The target is the FKBP-type domain of C27F1.06c, a probable peptidyl-prolyl cis-trans isomerase from Schizosaccharomyces pombe: KKRVSMRYIGRLTNGKVFDKNITGKPFTFNLGLEEVIKGWDVGIVGMQVGGERTIHIPAAMAYGSKRLPGIPANSDLVFDVKLLAVN

The starting binder is a 120-residue nanobody: EVQLLESGGGEVQPGGSLRLSCAASGFTISDYWISWYRQAPGKQREWVSEIDPDGDTDYAESVKGRFTISRDNAKNTLYLQMSSLRAEDTAVYYCAKVEDLASVNPKIHWGQGTLVTVKP

The predicted pose of the binder on its target:
């Protein structure tokens, strides 16, 4: 499995940003190993280094009914993502 | 590193008021959602209130109209003004910042907490 480094901006469907990683240490994880929400494991497959996508993730593929800081229960999420590196 | 330090807790009579503070370091509080949570002994930690980068606020129904979240960006400090306190508000209060909100287990940075006791 591939280890990837990403930038992102995460928004609620009303446009409010709940988290971002646009500077500093990139967000790094092993793709396809359920380290990230299902919408990410599915939505970033096939990206090329330097590529950008907007991923629309229904709540069932995100955090479902769980409430987190900045994310109400049952929220659909929208991420703008950029693939920085595959190692 | 992200650090959060709560203060301002204490003992208060029913109907009383307290103002809690959360001094943040290692990040700029106006760039993130920052929340207050509380935990009574033997109970799960519960969400109380939050403020977003635009300054919009939200509250748990149980505290709406009684608690006010705010921040002072120059001091990088979050506040919770509590009024009309009731016995059920007795808890340790924590401020929290989340990171890696794409992870299945996002990291939540908690402070050490500050105890609020509303006397019977």
């Amino acid at each position: 499995k591939k280890r990837v480094s990403m930038r992102y901006i995460g928004r609620l469907t009303n446009g409010k940003v709940f988290d971002k990683n646009i500077t500093g240490k990139p967000f790094t994880f092993n793709l396809g190993l359920e380290e990230v929400i299902k919408g990410w494991d599915v939505g970033i497959v096939g990206m090329q280094v330097g590529g950008e996508r907007t991923i629309h993730i229904p709540a069932a593929m995100a955090y479902g009914s769980k409430r987190l800081p900045g994310i109400p229960a049952n929220s659909d999420l929208v991420f703008d993502v950029k693939l920085l590196a595959v190692n | 590193e992200v650090q959060l330090l709560e203060s301002g807790g204490g003992e208060v009579q029913p109907g009383g008021s307290l103002r809690l503070s959360c001094a943040a370091s290692g990040f700029t509080i106006s760039d993130y959602w920052i929340s207050w949570y509380r935990q009574a002994p033997g109970k799960q930690r519960e969400w109380v209130s939050e403020i977003d980068p635009d300054g919009d606020t939200d509250y748990a129904e149980s505290v709406k109209g009684r608690f006010t979240i705010s921040r002072d960006n120059a001091k990088n400090t979050l506040y919770l003004q509590m009024s009309s306190l009731r016995a059920e508000d007795t808890a340790v209060y924590y401020c929290a910042k989340v990171e890696d909100l794409a992870s299945v287990n996002p990291k939540i940075h908690w402070g050490q907490g500050t105890l609020v006791t509303v006397k019977p």

The site centres on the target's hydrophobic Y8, F27, V36, I37, W40, Y63 and F79. Around them lie the target stretches K16 to D19, E34 to E35 and R67 to I71. The binder's CDR3 reaches into the centre, while CDR1 and CDR2 meet the rim. Numbering runs sequentially along each chain and follows no antibody scheme. Every structure and outcome here is computed, and none is measured.

Round 1 tries P53L in CDR2, and computed binding stays about level. The proline has no stable partner, and the leucine only grazes target V17, while binder D58 loses its salt bridge to target R67. The starting design remains the parent sequence, the best so far, on which each round builds.

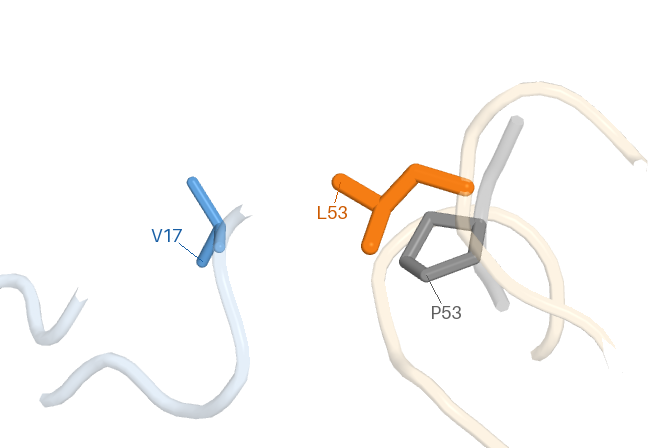
P53L is shown beside target V17, with the old side chain gray, the new one orange and target residues blue. In every panel, a dashed line is a polar contact in that particular model; the text goes by what most predictions agree on, which may be fewer bonds.

In round 2, W33M+L101F makes little predicted difference and is set aside. In CDR1, methionine keeps the tryptophan's packing on target F18 and G70 but gives up K16. In CDR3, phenylalanine fills much the same space as leucine, against target F18, D19, L68 and I71. Elsewhere, new packing may offset lost salt bridges to target K16 and R67.

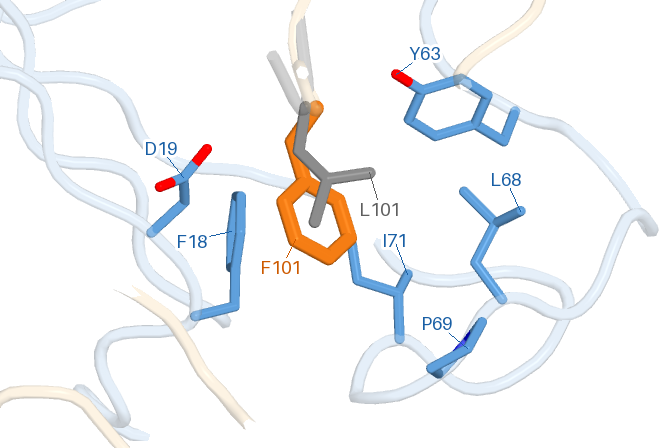
L101F lies among target F18, D19, Y63, L68 and I71.

Round 3, S103L+I108L, gives a better predicted binder. Leucine at 103 trades serine's hydrogen bond to the target E35 backbone for packing on F27. Position 108, which only brushed target L68, now rests on P69, and binder A102 gains a backbone hydrogen bond to target Y63. Covering more nonpolar surface plausibly helps, though neither CDR3 mutation is tested alone. Both enter the parent sequence.

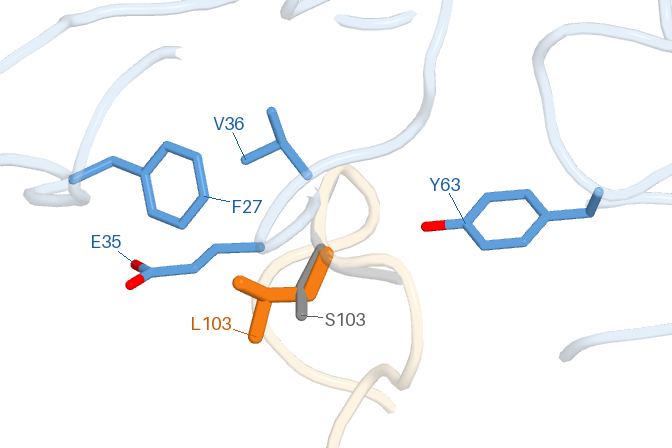
S103L is drawn with target F27, E35, V36 and Y63.

With V98Y+L101I in round 4, computed binding goes down. No reliable bound structure emerges, so only the old contacts offer clues. Tyrosine may be too large where valine meets target P69, or β-branched isoleucine may fit poorly between target F18, L68 and I71. The pair is dropped.

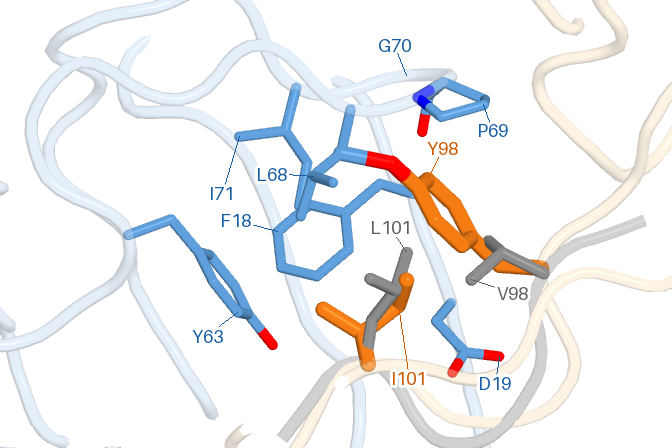
V98Y and L101I appear with target F18, Y63, L68, P69 and I71.

Round 5 combines W33Y+L103S+V104P, a large predicted loss that is not kept. The new contacts cannot be placed with confidence. Serine removes the leucine that covers target F27, and proline lacks the backbone NH with which binder V104 could bond to target E35. Either may matter, as may the change of ring at 33.

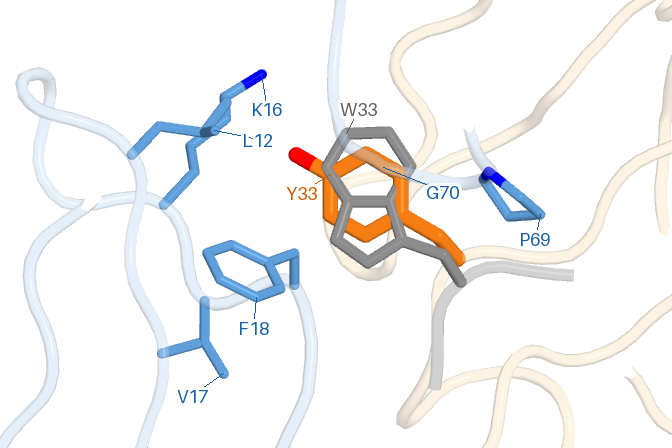
W33Y is shown near target K16, V17, F18 and G70.

L101F+V104T, in round 6, is predicted to weaken binding and is discarded. The binding geometry is again uncertain. Threonine brings a hydroxyl to where valine lies against target E35 and V36. Round 2 tolerates L101F, which casts suspicion on V104T, but the sequence background differs.

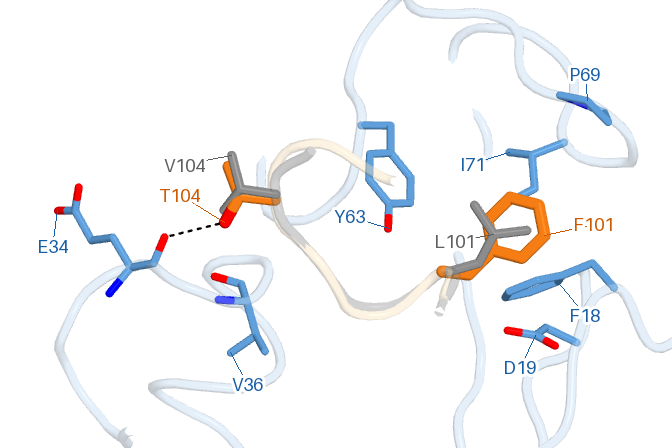
L101F and V104T are drawn with target F18, D19, E34, V36 and Y63.

Round 7 tests A102S alone, and the variant is predicted to bind more weakly. The alanine methyl nestles among target F27, W40 and F79. Serine keeps the backbone hydrogen bonds to target I37 and Y63 but loses W40 and F79, suggesting that this aromatic pocket is a poor home for a hydroxyl. Alanine stays.

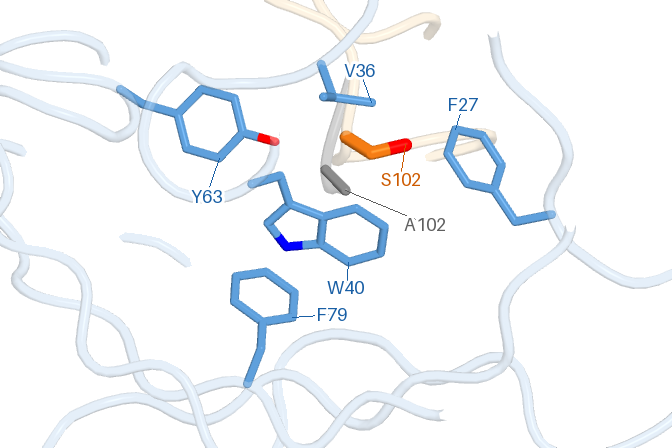
A102S faces target F27, V36, W40, Y63 and F79.

In round 8, E99D+L103V yields a poorer predicted binder and is left behind. Binder E99 only skims target D19, whereas binder L103 leans on target F27, which the shorter valine might not reach. Without a dependable model of the complex, this is conjecture.

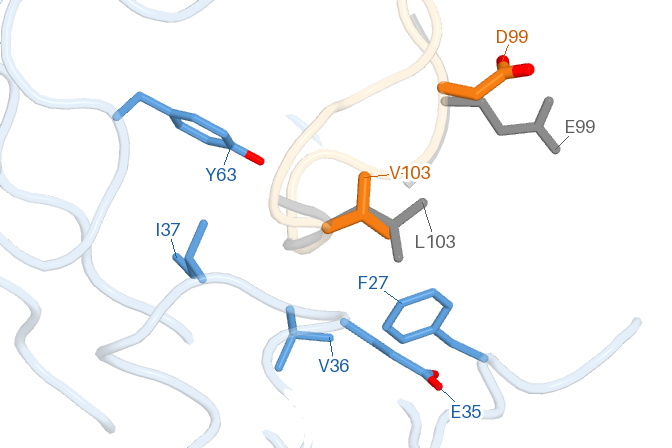
E99D and L103V appear with target F27, E35, V36 and Y63.

Round 9 makes the single mutation V98A, and computed binding goes up. Both side chains touch target P69 from the start of CDR3, and binder L101 actually loses its packing on target Y63, so the contacts do not explain the gain. Perhaps the smaller residue lets the loop settle more comfortably. V98A joins the parent sequence.

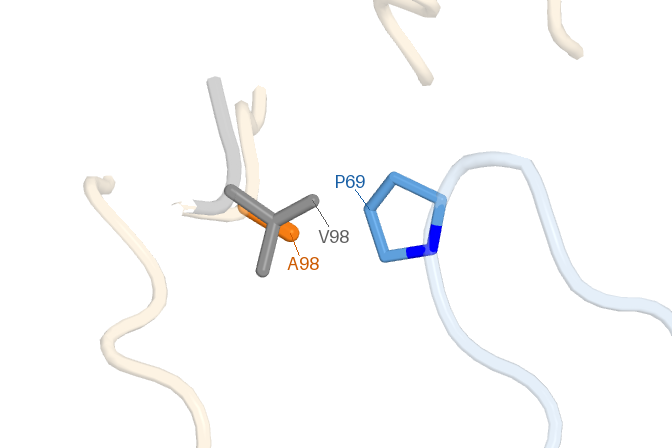
V98A sits beside target P69.

D100N+L103S+V104P brings a predicted loss in round 10 and is rejected. Asparagine at 100 stays on target F27 and adds a backbone hydrogen bond to D19. However, serine at 103 loses target F27, and proline at 104 keeps its packing but forfeits the backbone hydrogen bond to target E35. These same two mutations feature in round 5, making them the likelier causes.

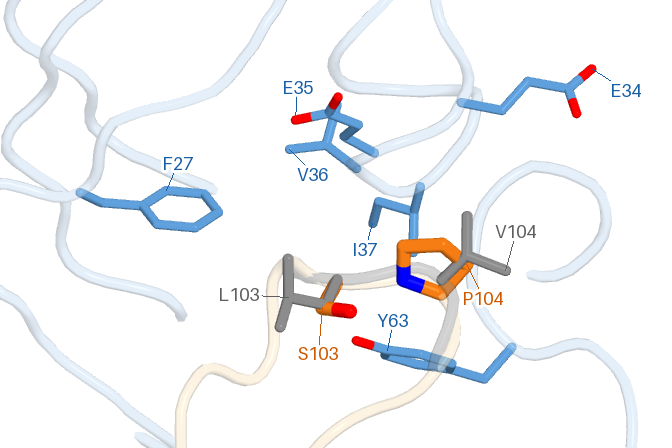
L103S and V104P are shown with target F27, E34, E35, V36 and Y63.

Round 11, W33F+D56R+A102V, is predicted to weaken binding, so the parent sequence stands. In CDR2, arginine replaces a salt bridge to target K16 with a nearby positive charge, which should be repulsive. Phenylalanine at 33 loses the hydrogen bond to the target V17 backbone. Valine at 102 adds contacts with target Y8 and V36, but whether it fills the pocket or crowds it is unresolved.

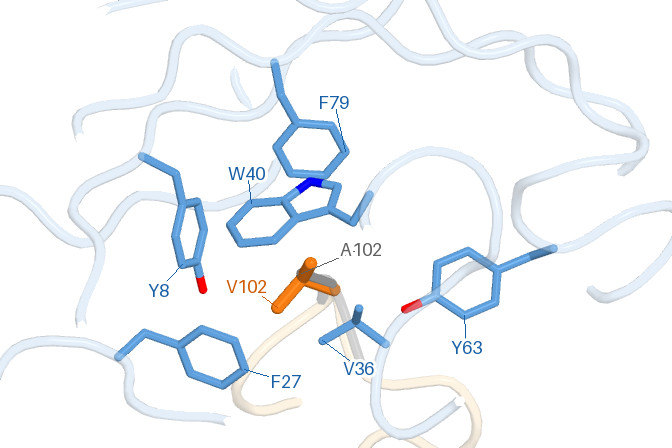
A102V is surrounded by target Y8, F27, V36, W40 and F79.

P53Q leaves computed binding essentially unchanged in round 12. Glutamine reaches the backbone of target V17 with a hydrogen bond that proline does not make. A bond at the rim may do little more than replace one to water. The mutation is not carried forward.

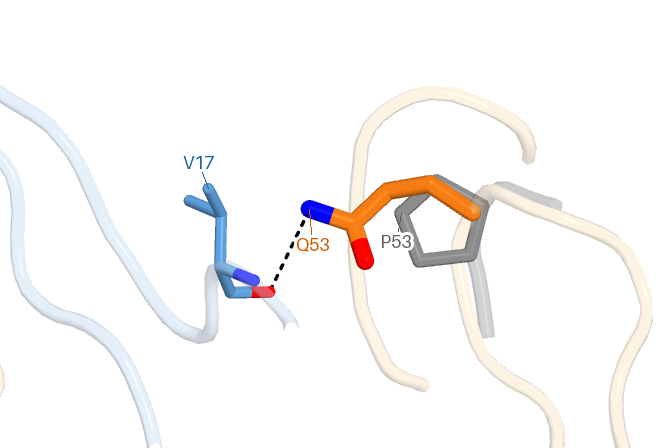
P53Q is drawn next to target V17.

Round 13 pairs W33M+A102I, and computed binding falls steeply. Methionine retains only target G70, and binder D52 and D54 lose their salt bridges to target K16. Isoleucine still occupies the aromatic pocket and also touches target Y8. Since round 2 tolerates W33M, the extra bulk at 102 may be shifting the binder, though the pair leaves this open. Neither is kept.

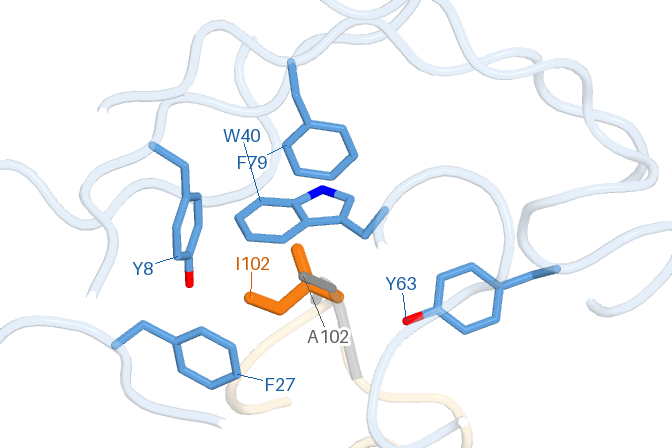
A102I lies among target Y8, F27, W40, Y63 and F79.

In round 14, D58E is predicted to be roughly neutral and is not adopted. The longer CDR2 side chain loses the salt bridge to target R67 and finds no lasting replacement, which suggests that this bridge contributes little.

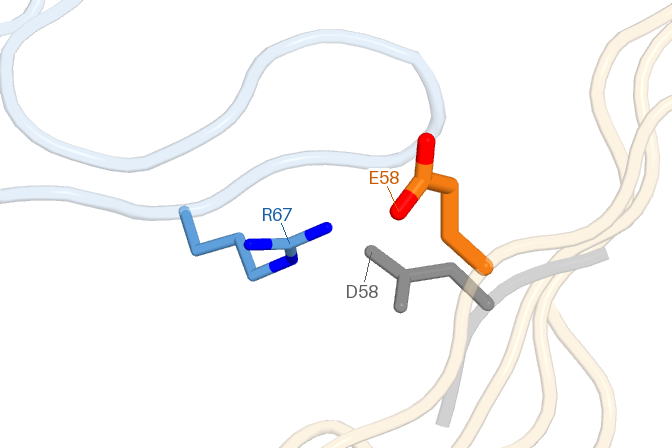
D58E is shown with target R67.

Round 15, W33F+D58E+L108I, is predicted to strengthen binding. Phenylalanine holds on to target F18 and G70 while releasing K16 and V17. Glutamate again lets go of target R67, and isoleucine keeps target P69 but not L68. Contacts are only lost, so they do not account for the gain. D58E alone is neutral, which points to the other two mutations or to the combination. All three pass into the parent sequence.

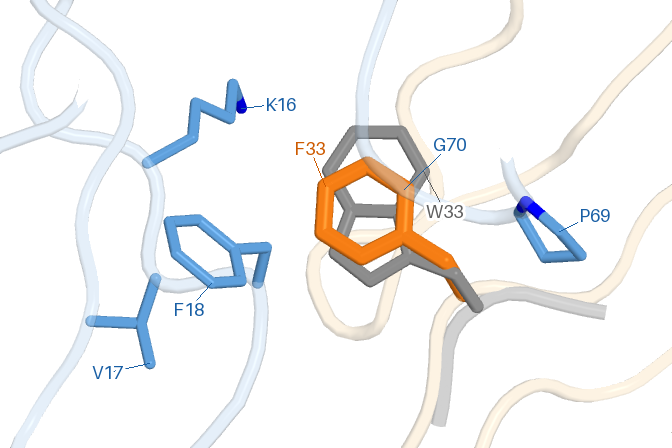
W33F appears with target K16, V17, F18, P69 and G70.

D100V, in round 16, is a poorer predicted binder. Valine still lies on target F27 and adds a backbone hydrogen bond to D19, but binder A102 loses its own contact with F27. A β-branched residue here may disturb how the loop tip sits in the pocket. Aspartate is retained.

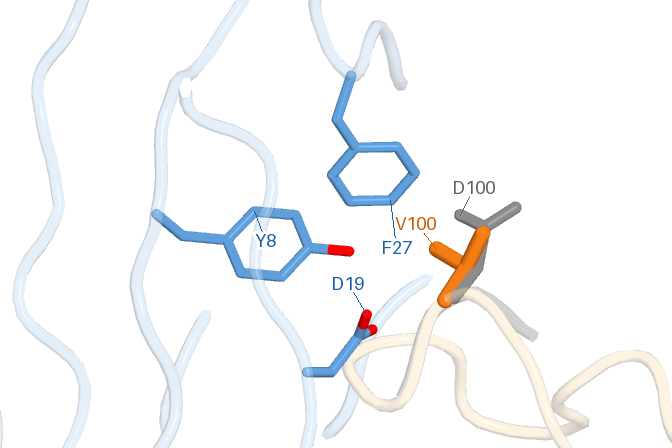
D100V is drawn with target Y8, D19 and F27.

The best design overall comes from round 15 and differs from the start by W33F+D58E+V98A+S103L: EVQLLESGGGEVQPGGSLRLSCAASGFTISDYFISWYRQAPGKQREWVSEIDPDGDTEYAESVKGRFTISRDNAKNTLYLQMSSLRAEDTAVYYCAKAEDLALVNPKIHWGQGTLVTVKP

It is predicted to bind far more tightly than the starting nanobody, although confidence in its modelled interface is only moderate.

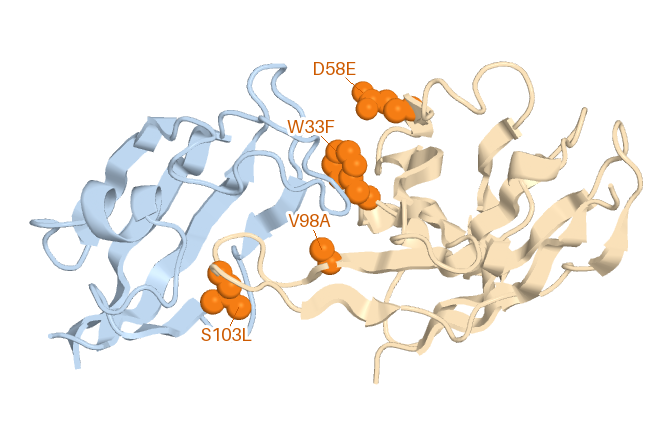
The final complex shows the target in pale blue and the binder in pale orange, with side chains that differ from the start as orange spheres.

For this target, the predictions favor a hydrophobic CDR3 tip held by backbone hydrogen bonds. Binder position 101 suits leucine, against target F18, L68 and I71. Position 102 suits a small, nonpolar alanine in the pocket of target F27, W40 and F79. Leucine at 103 covers target F27, and valine at 104 pairs its backbone with that of target E35. Nearby, the binder does better with alanine than valine at 98, and with aspartate than valine at 100. At the rim, the favored design sets an aromatic ring at 33 on target F18 and G70, and acidic residues at 52, 54 and 56 around target K16, while 53 and 58 appear tolerant.

The predictions argue directly against serine at binder position 102. On the weaker evidence of combined mutations, they also discourage bulk at 98 or 102, shorter side chains at 103, proline or threonine at 104, and a positive charge facing target K16.